Sequence changes in a minibinder designed against a purine nucleoside phosphorylase

The target is a purine nucleoside phosphorylase from Maritalea.

Target sequence: MTDIAQKADHLSFDGIAHGFFGRAGGVSPAPFDSLNVSIKQGDSQENVTANLTIIADQLGIQPSKFGLLKQVHSINVVQFDGKADWDNRPEADGIVSNVPGTAIGIQTADCGPVLFCDPDNKVIGACHAGWKGAVGGIVHRTLDAMEELGANRHKIHAVLGPCIHPENYEVGDEFKANVLKDWPELEGHFPYPPGATKPHFDLPGTIMHQLESAHLHTAAHLDICTYAKNETYFSHRKATHLDTKTGRQLSAIAIL

Starting binder sequence: MPDFDPSSQSQEAFRRYSREARRRYAPLLRRNGFDVRKVTNVWIRGGYLWFRSDGISYMIRIE

This is the structural model for those sequences.
Amino acid sequence: MTDIAQKADHLSFDGIAHGFFGRAGGVSPAPFDSLNVSIKQGDSQENVTANLTIIADQLGIQPSKFGLLKQVHSINVVQFDGKADWDNRPEADGIVSNVPGTAIGIQTADCGPVLFCDPDNKVIGACHAGWKGAVGGIVHRTLDAMEELGANRHKIHAVLGPCIHPENYEVGDEFKANVLKDWPELEGHFPYPPGATKPHFDLPGTIMHQLESAHLHTAAHLDICTYAKNETYFSHRKATHLDTKTGRQLSAIAIL
Amino acid sequence: MPDFDPSSQSQEAFRRYSREARRRYAPLLRRNGFDVRKVTNVWIRGGYLWFRSDGISYMIRIE
């Protein structure tokens, strides 16, 4: 298979490449099989570098022009200057670029990857939205950074990629109470699926609400649960339930 | 059309609303590259048209 990434039609513009990559098409062995981009749970640096190089080739971008982050569940965003050092990544959870010939990427295993594009002004963005980043405003911070690079907010298209869905994201009463103390508007994002005795968290719904409040041209949600589709995507929660290790996928966008 | 809340309405009410919204906003959908025949679950909130197409959930600005 030459096409190893999920695509979104509303990010498919002339001179823009993107992909929501999953498990397929890499070199890593189980339990990181196969397109893992993180050394965190014991995959080798050689395998991860090879996998990142495969992704760069799929996007048509040189590795030295492929901006990646040390993600720390913050709301910090960096402007990518077009010079990547994969061994010395900035600490942030959002990244933006307006430099032709660059790509930017976000790694996940259940958290929400969001890709952004202003195709008219050629500004791209990506952010990592876990529950903390989502409620803390990483989406709005990433969009602000895109505007600083010349994006027009009303021309931006956004896509939320594969992430954990509420039916598989059990949290607990204390977690819910702590979040609602600071963020009471999130009351509707703690459903109780059939048979549940504890609240679950609606991460994709929370992220889509943030995208709605941003007044973009379009936004989309791929409606793919990483936990449910673990044969295709890495899931930290699923690996924890199976008492095994796992990898992380990359979601990426490029200006060609 | 008025804003709609699918979570507080019956499935029948939503299906009726959705058919009318799809018909009314077909030009908007076409301008944004959608095949209206594939569009389902259409409703309005917050200045956005919300809908599904090809298994994906969308919102697009009405303005």

Nothing here has been tested in an assay, and all structures and effects on binding are computed predictions.

In trial 1, the interaction made by the M59I variant is predicted to lose strength against the parent sequence, here the starting binder. Met59, on the binder's third strand, pairs its backbone with target Ala219 and packs against that residue and the helix bearing Met208, Leu211 and Glu212. Isoleucine keeps the pairing but no longer touches Met208 or Leu211, suggesting that its shorter, branched side chain cannot reach this hydrophobic patch. The change is discarded.

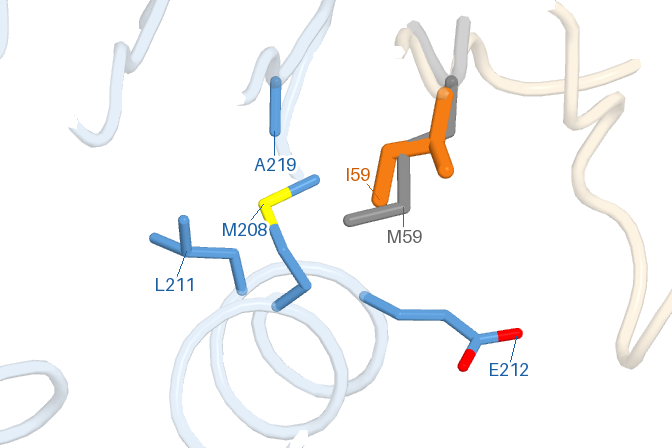
M59I beside target Met208, Leu211, Glu212 and Ala219, with the old side chain in gray, the new one in orange and target residues in blue. Only one of the repeated predictions is pictured each time, with dashes for its possible hydrogen bonds; the discussion ignores those that don't recur across predictions.

In trial 2, incorporating W50R, I56Q and R61Y is expected to reduce affinity. On the binder's second strand, Arg50 replaces tryptophan's packing against target Glu212 with a salt bridge. On the third, Gln56 still rests on target Leu222, while Tyr61 keeps the backbone bond to target His217 but packs against His215 in place of Leu216 and His217. The new salt bridge apparently does not offset the lost packing, although no single change can be blamed. None is kept.

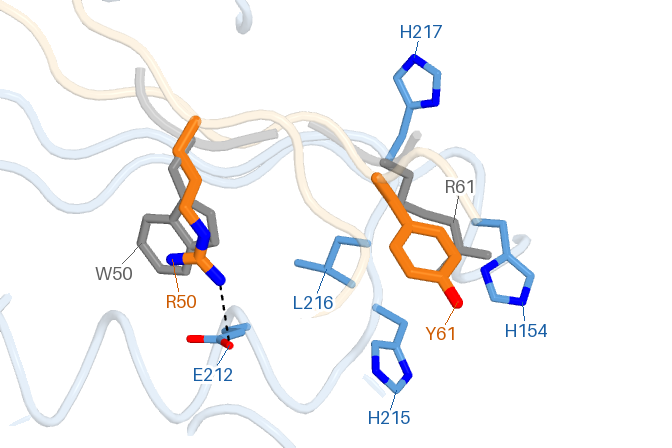
R61Y and W50R with target His154, Glu212, His215, Leu216 and His217.

In trial 3, the G46R variant should bind the target about as well as the parent sequence. Gly46, in a binder loop, only grazes target Glu212, whereas arginine forms a salt bridge with it. Binder Arg45 already pairs with this glutamate, so a second positive charge may add little. Glycine stays.

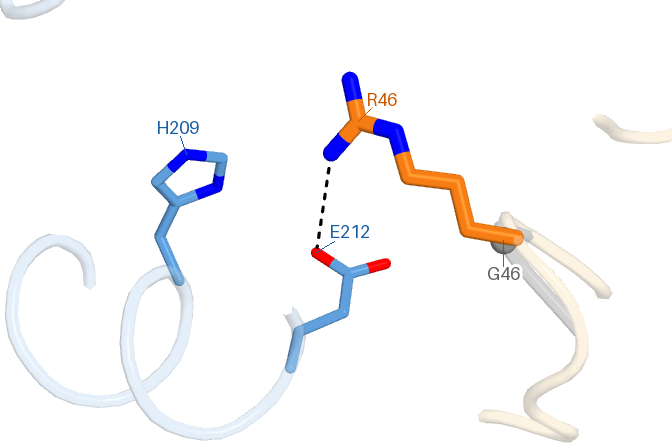
G46R with target His209 and Glu212.

In trial 4, with F34N, I56V and M59F applied, binding is predicted to be greatly reduced. Binder loop residue Phe34 packs against target His10, but asparagine finds no stable partner, and the smaller Val56 loses its hold on target Leu222. Phe59 touches the same target residues as methionine, though a rigid ring may fit them less comfortably. Lost packing at two sites could contribute, but the effects cannot be separated. All three changes are dropped.

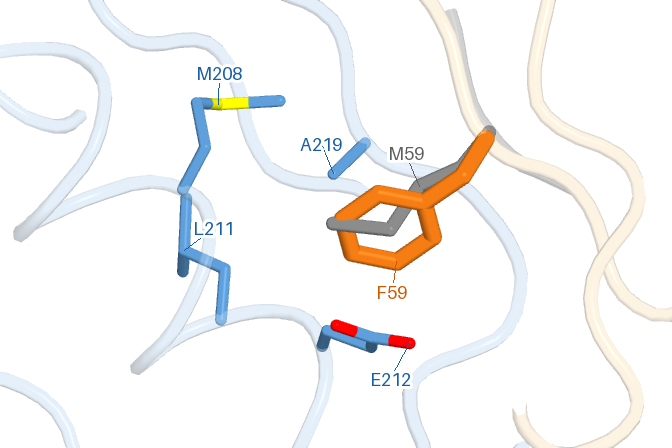
M59F with target Met208, Leu211, Glu212 and Ala219.

In trial 5, the R45Q variant binds the target worse in the model. Arg45, on the binder's first strand, forms a salt bridge with target Glu212, which the shorter, neutral glutamine hardly reaches. Binder Tyr48 gains a hydrogen bond to the Glu212 backbone, but this seems a poor substitute for the charge pair. Arginine is retained.

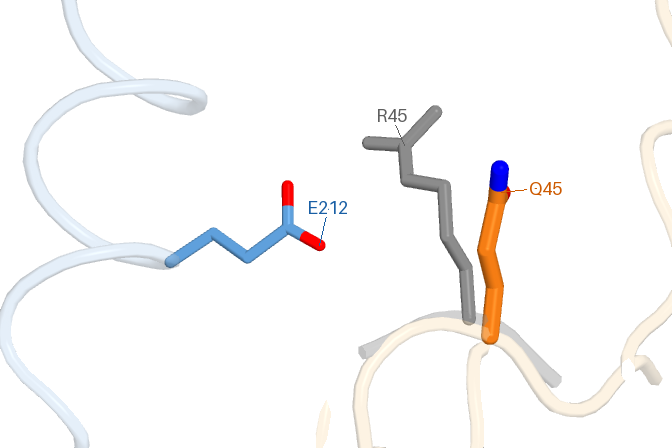
R45Q with target Glu212.

In trial 6, predicted affinity following W50M is essentially unchanged. Binder Trp50 lies against target Glu212, whereas methionine makes no lasting contact, and binder Met59 also slips off target Leu211. The contacts do not explain why these losses cost so little, but the indole ring appears dispensable in this background. The parent sequence stands.

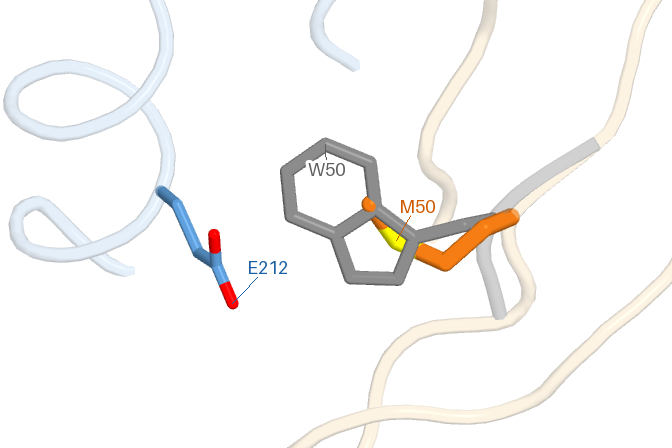
W50M with target Glu212.

In trial 7, the interaction made by the R45W variant is computed to be much weaker than that of the parent sequence. Tryptophan only brushes target Glu212, so the salt bridge disappears, as does a backbone hydrogen bond from binder Asn32 to target His10. Together with the glutamine result, this points to a need for positive charge at position 45, and the bulky ring may add a further penalty. The change is rejected.

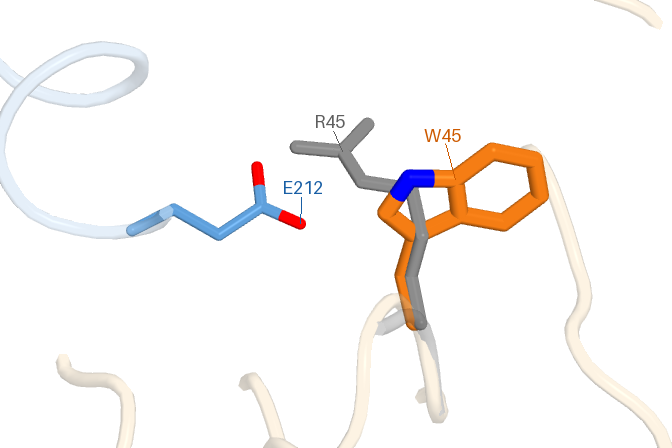
R45W with target Glu212.

In trial 8, incorporating G46S, Y48N and R61L is predicted to boost affinity. The backbone of binder Ser46 forms a hydrogen bond with target His215. On the second strand, Asn48 gives up tyrosine's packing and its bonds to the backbone of target His215 and Leu216, bonding to the Glu212 backbone instead. Leu61 packs against target His154 and His215 rather than Leu216 and His217, with its backbone pairing intact. Binder Trp50 now reaches target Met208 and hydrogen-bonds to Glu212, although binder Ile56 leaves Leu222. A smaller residue at 48 may let the sheet settle against the target helix, but the credit cannot be assigned to one change. All three enter the parent sequence.

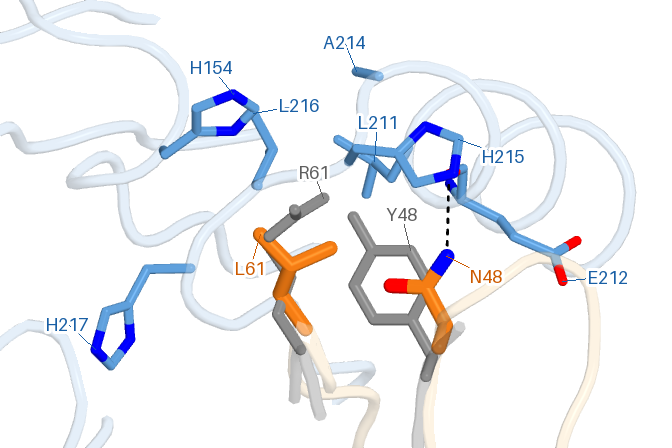
R61L and Y48N with target His154, Leu211, Glu212, Ala214, His215, Leu216 and His217.

In trial 9, the L61R variant should bind more tightly than the new parent sequence. The restored arginine keeps leucine's contacts with target His154 and His215 and extends to Leu216, while binder Ile56 returns to target Leu222. A long side chain with a polar tip plausibly suits this histidine-rich surface better. The reversal also implies that the preceding gain came from G46S, Y48N or both. Arg61 is carried forward.

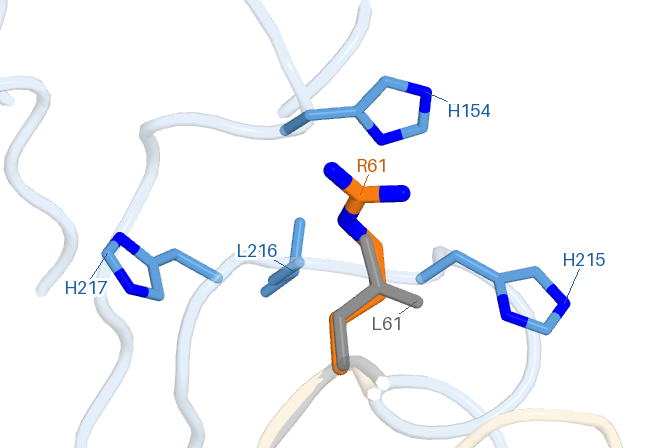
L61R with target His154, His215, Leu216 and His217.

In trial 10, with I56R applied, modelled binding is enhanced. Binder Ile56 offers only packing against target Leu222. Arginine preserves this and adds hydrogen bonds to Gln6 and the backbone of Lys7, near the target's N-terminus. Its aliphatic stem can stand in for isoleucine while its guanidinium group reaches new polar partners, which probably accounts for the gain. The change joins the parent sequence.

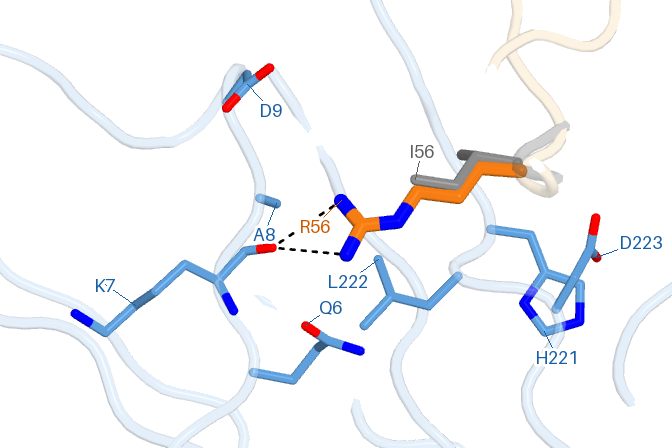
I56R with target Gln6, Lys7, Ala8, Asp9, His221, Leu222 and Asp223.

In trial 11, the N32Y variant is predicted to bind the target worse. Asn32, on the binder's helix, hydrogen-bonds to target His217 and, through its backbone, to His10. Tyrosine keeps the His217 bond and packs against target Thr218 but loses His10, perhaps because the larger ring displaces the end of the helix. Asparagine remains.

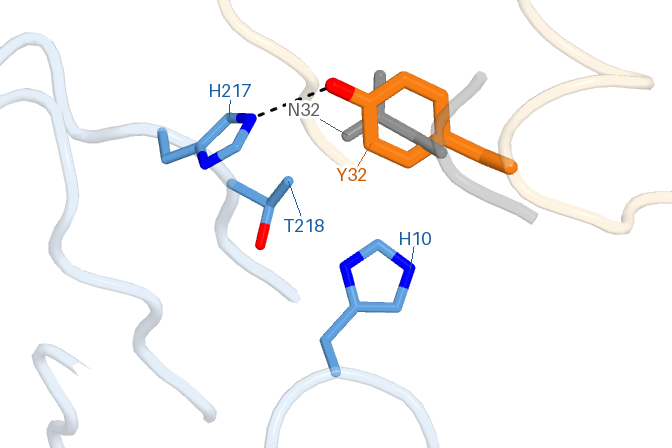
N32Y with target His10, His217 and Thr218.

In trial 12, computed affinity following I60P turns out far lower, and the variant cannot be placed on the target with confidence. Binder Ile60 makes only glancing contact with target His217 and Thr218, but it lies between Met59 and Arg61, both of which pair with the target backbone. Proline lacks an amide hydrogen and fits poorly within a β-strand, so it probably distorts this segment. The change is discarded.

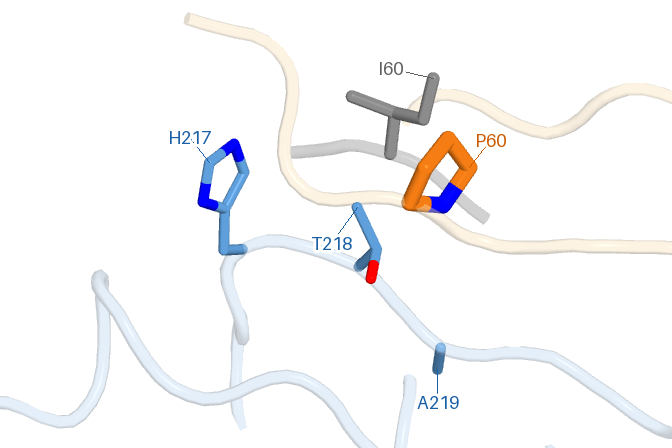
I60P, laid onto the pose of the parent sequence, with target His217, Thr218 and Ala219.

In trial 13, the interaction made by the variant with F4E, S57A and M59F is predicted to lose much of its strength. Binder position 4, in a loop, has no lasting target contact as either residue. On the third strand, Ala57 still pairs with the backbone of target His221 but loses serine's hydrogen bonds to Asp223. Phe59 again retains methionine's partners, while binder Asn48 loses its bond to target Glu212. The missing hydroxyl and the rigid ring are both plausible causes, though neither is tested alone. No change is kept.

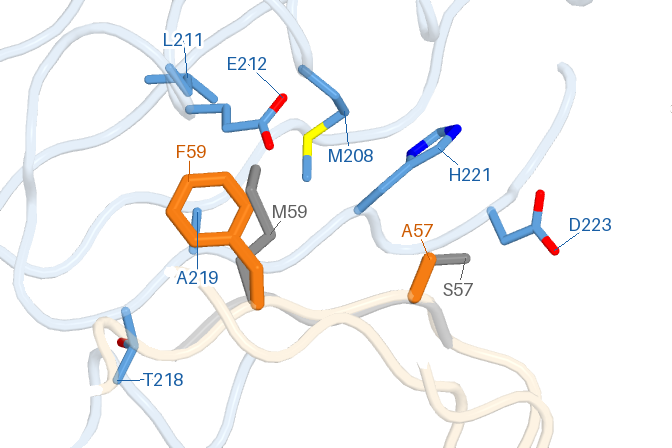
M59F and S57A with target Met208, Leu211, Glu212, Thr218, Ala219, His221 and Asp223.

In trial 14, incorporating R52M, G55A and R56Q is expected to reduce affinity. Methionine removes the salt bridge between Arg52, on the binder's second strand, and target Asp223. Loop residue Ala55, like glycine, merely skims target Leu222 and Asp223. Gln56 still packs against Leu222 but loses the bonds to target Gln6 and Lys7. The decline is consistent with stripping polar contacts from this end of the sheet, and the parent sequence is retained.

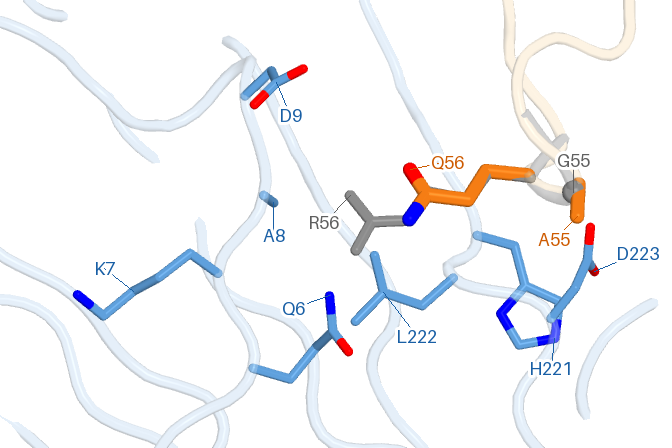
R56Q and G55A with target Gln6, Lys7, Ala8, Asp9, His221, Leu222 and Asp223.

In trial 15, the variant with N32D, R52A and M59L should bind less tightly than the parent sequence. Binder Asp32 keeps the bond to target His217 but not to His10, and Ala52 cannot form the salt bridge with target Asp223. Leu59, like isoleucine earlier, falls short of target Met208 and Leu211. Any of these losses could contribute, and the changes are dropped.

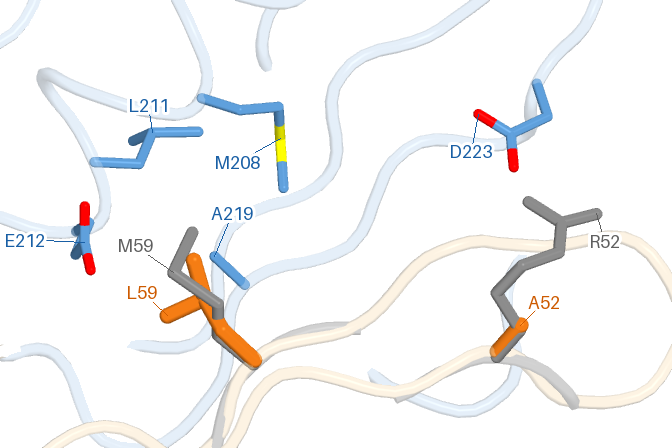
M59L and R52A with target Met208, Leu211, Glu212, Ala219 and Asp223.

The best design overall is that of trial 10, which differs from the start by G46S, Y48N and I56R. It is predicted to bind far better than the starting binder, with a confidently modelled interface.

Final binder sequence: MPDFDPSSQSQEAFRRYSREARRRYAPLLRRNGFDVRKVTNVWIRSGNLWFRSDGRSYMIRIE

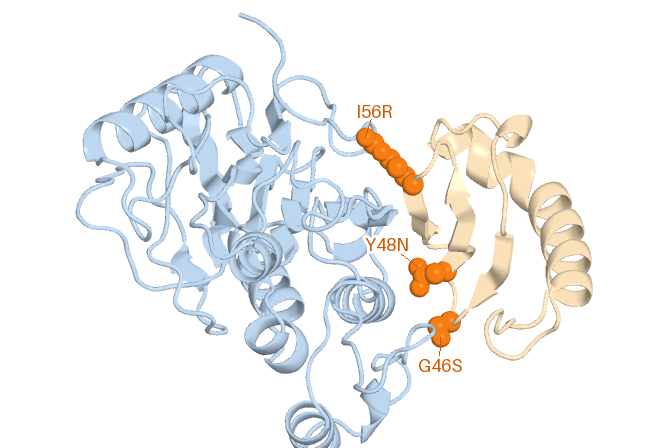
The final complex, with the target in pale blue, the binder in pale orange and side chains that differ from the start as orange spheres.

The predictions favor a binder whose strand pairs with the backbone of target His217, Ala219 and His221 through positions 61, 59 and 57, with no proline to interrupt it. Along this strand they favor long, flexible side chains: methionine at 59 to reach target Met208 and Leu211, arginine at 61 to lie across His154 and the His215 loop, and arginine at 56 to cover Leu222 while bonding to Gln6 and Lys7. Isoleucine at 59 is disfavored, and leucine and phenylalanine there appear only in variants predicted to be weaker.

Around the strand, the predictions favor arginine at binder position 45 opposite target Glu212, rather than a neutral or aromatic residue, and asparagine over tyrosine at 32. The small polar pair Ser46 and Asn48 is favored as a unit. Binder Arg52 and Ser57, facing target Asp223, and Phe34, on His10, also seem worth keeping, though that evidence comes only from combined changes. Position 50 tolerates methionine in the starting background, and adding further positive charge near Glu212 brings no predicted benefit.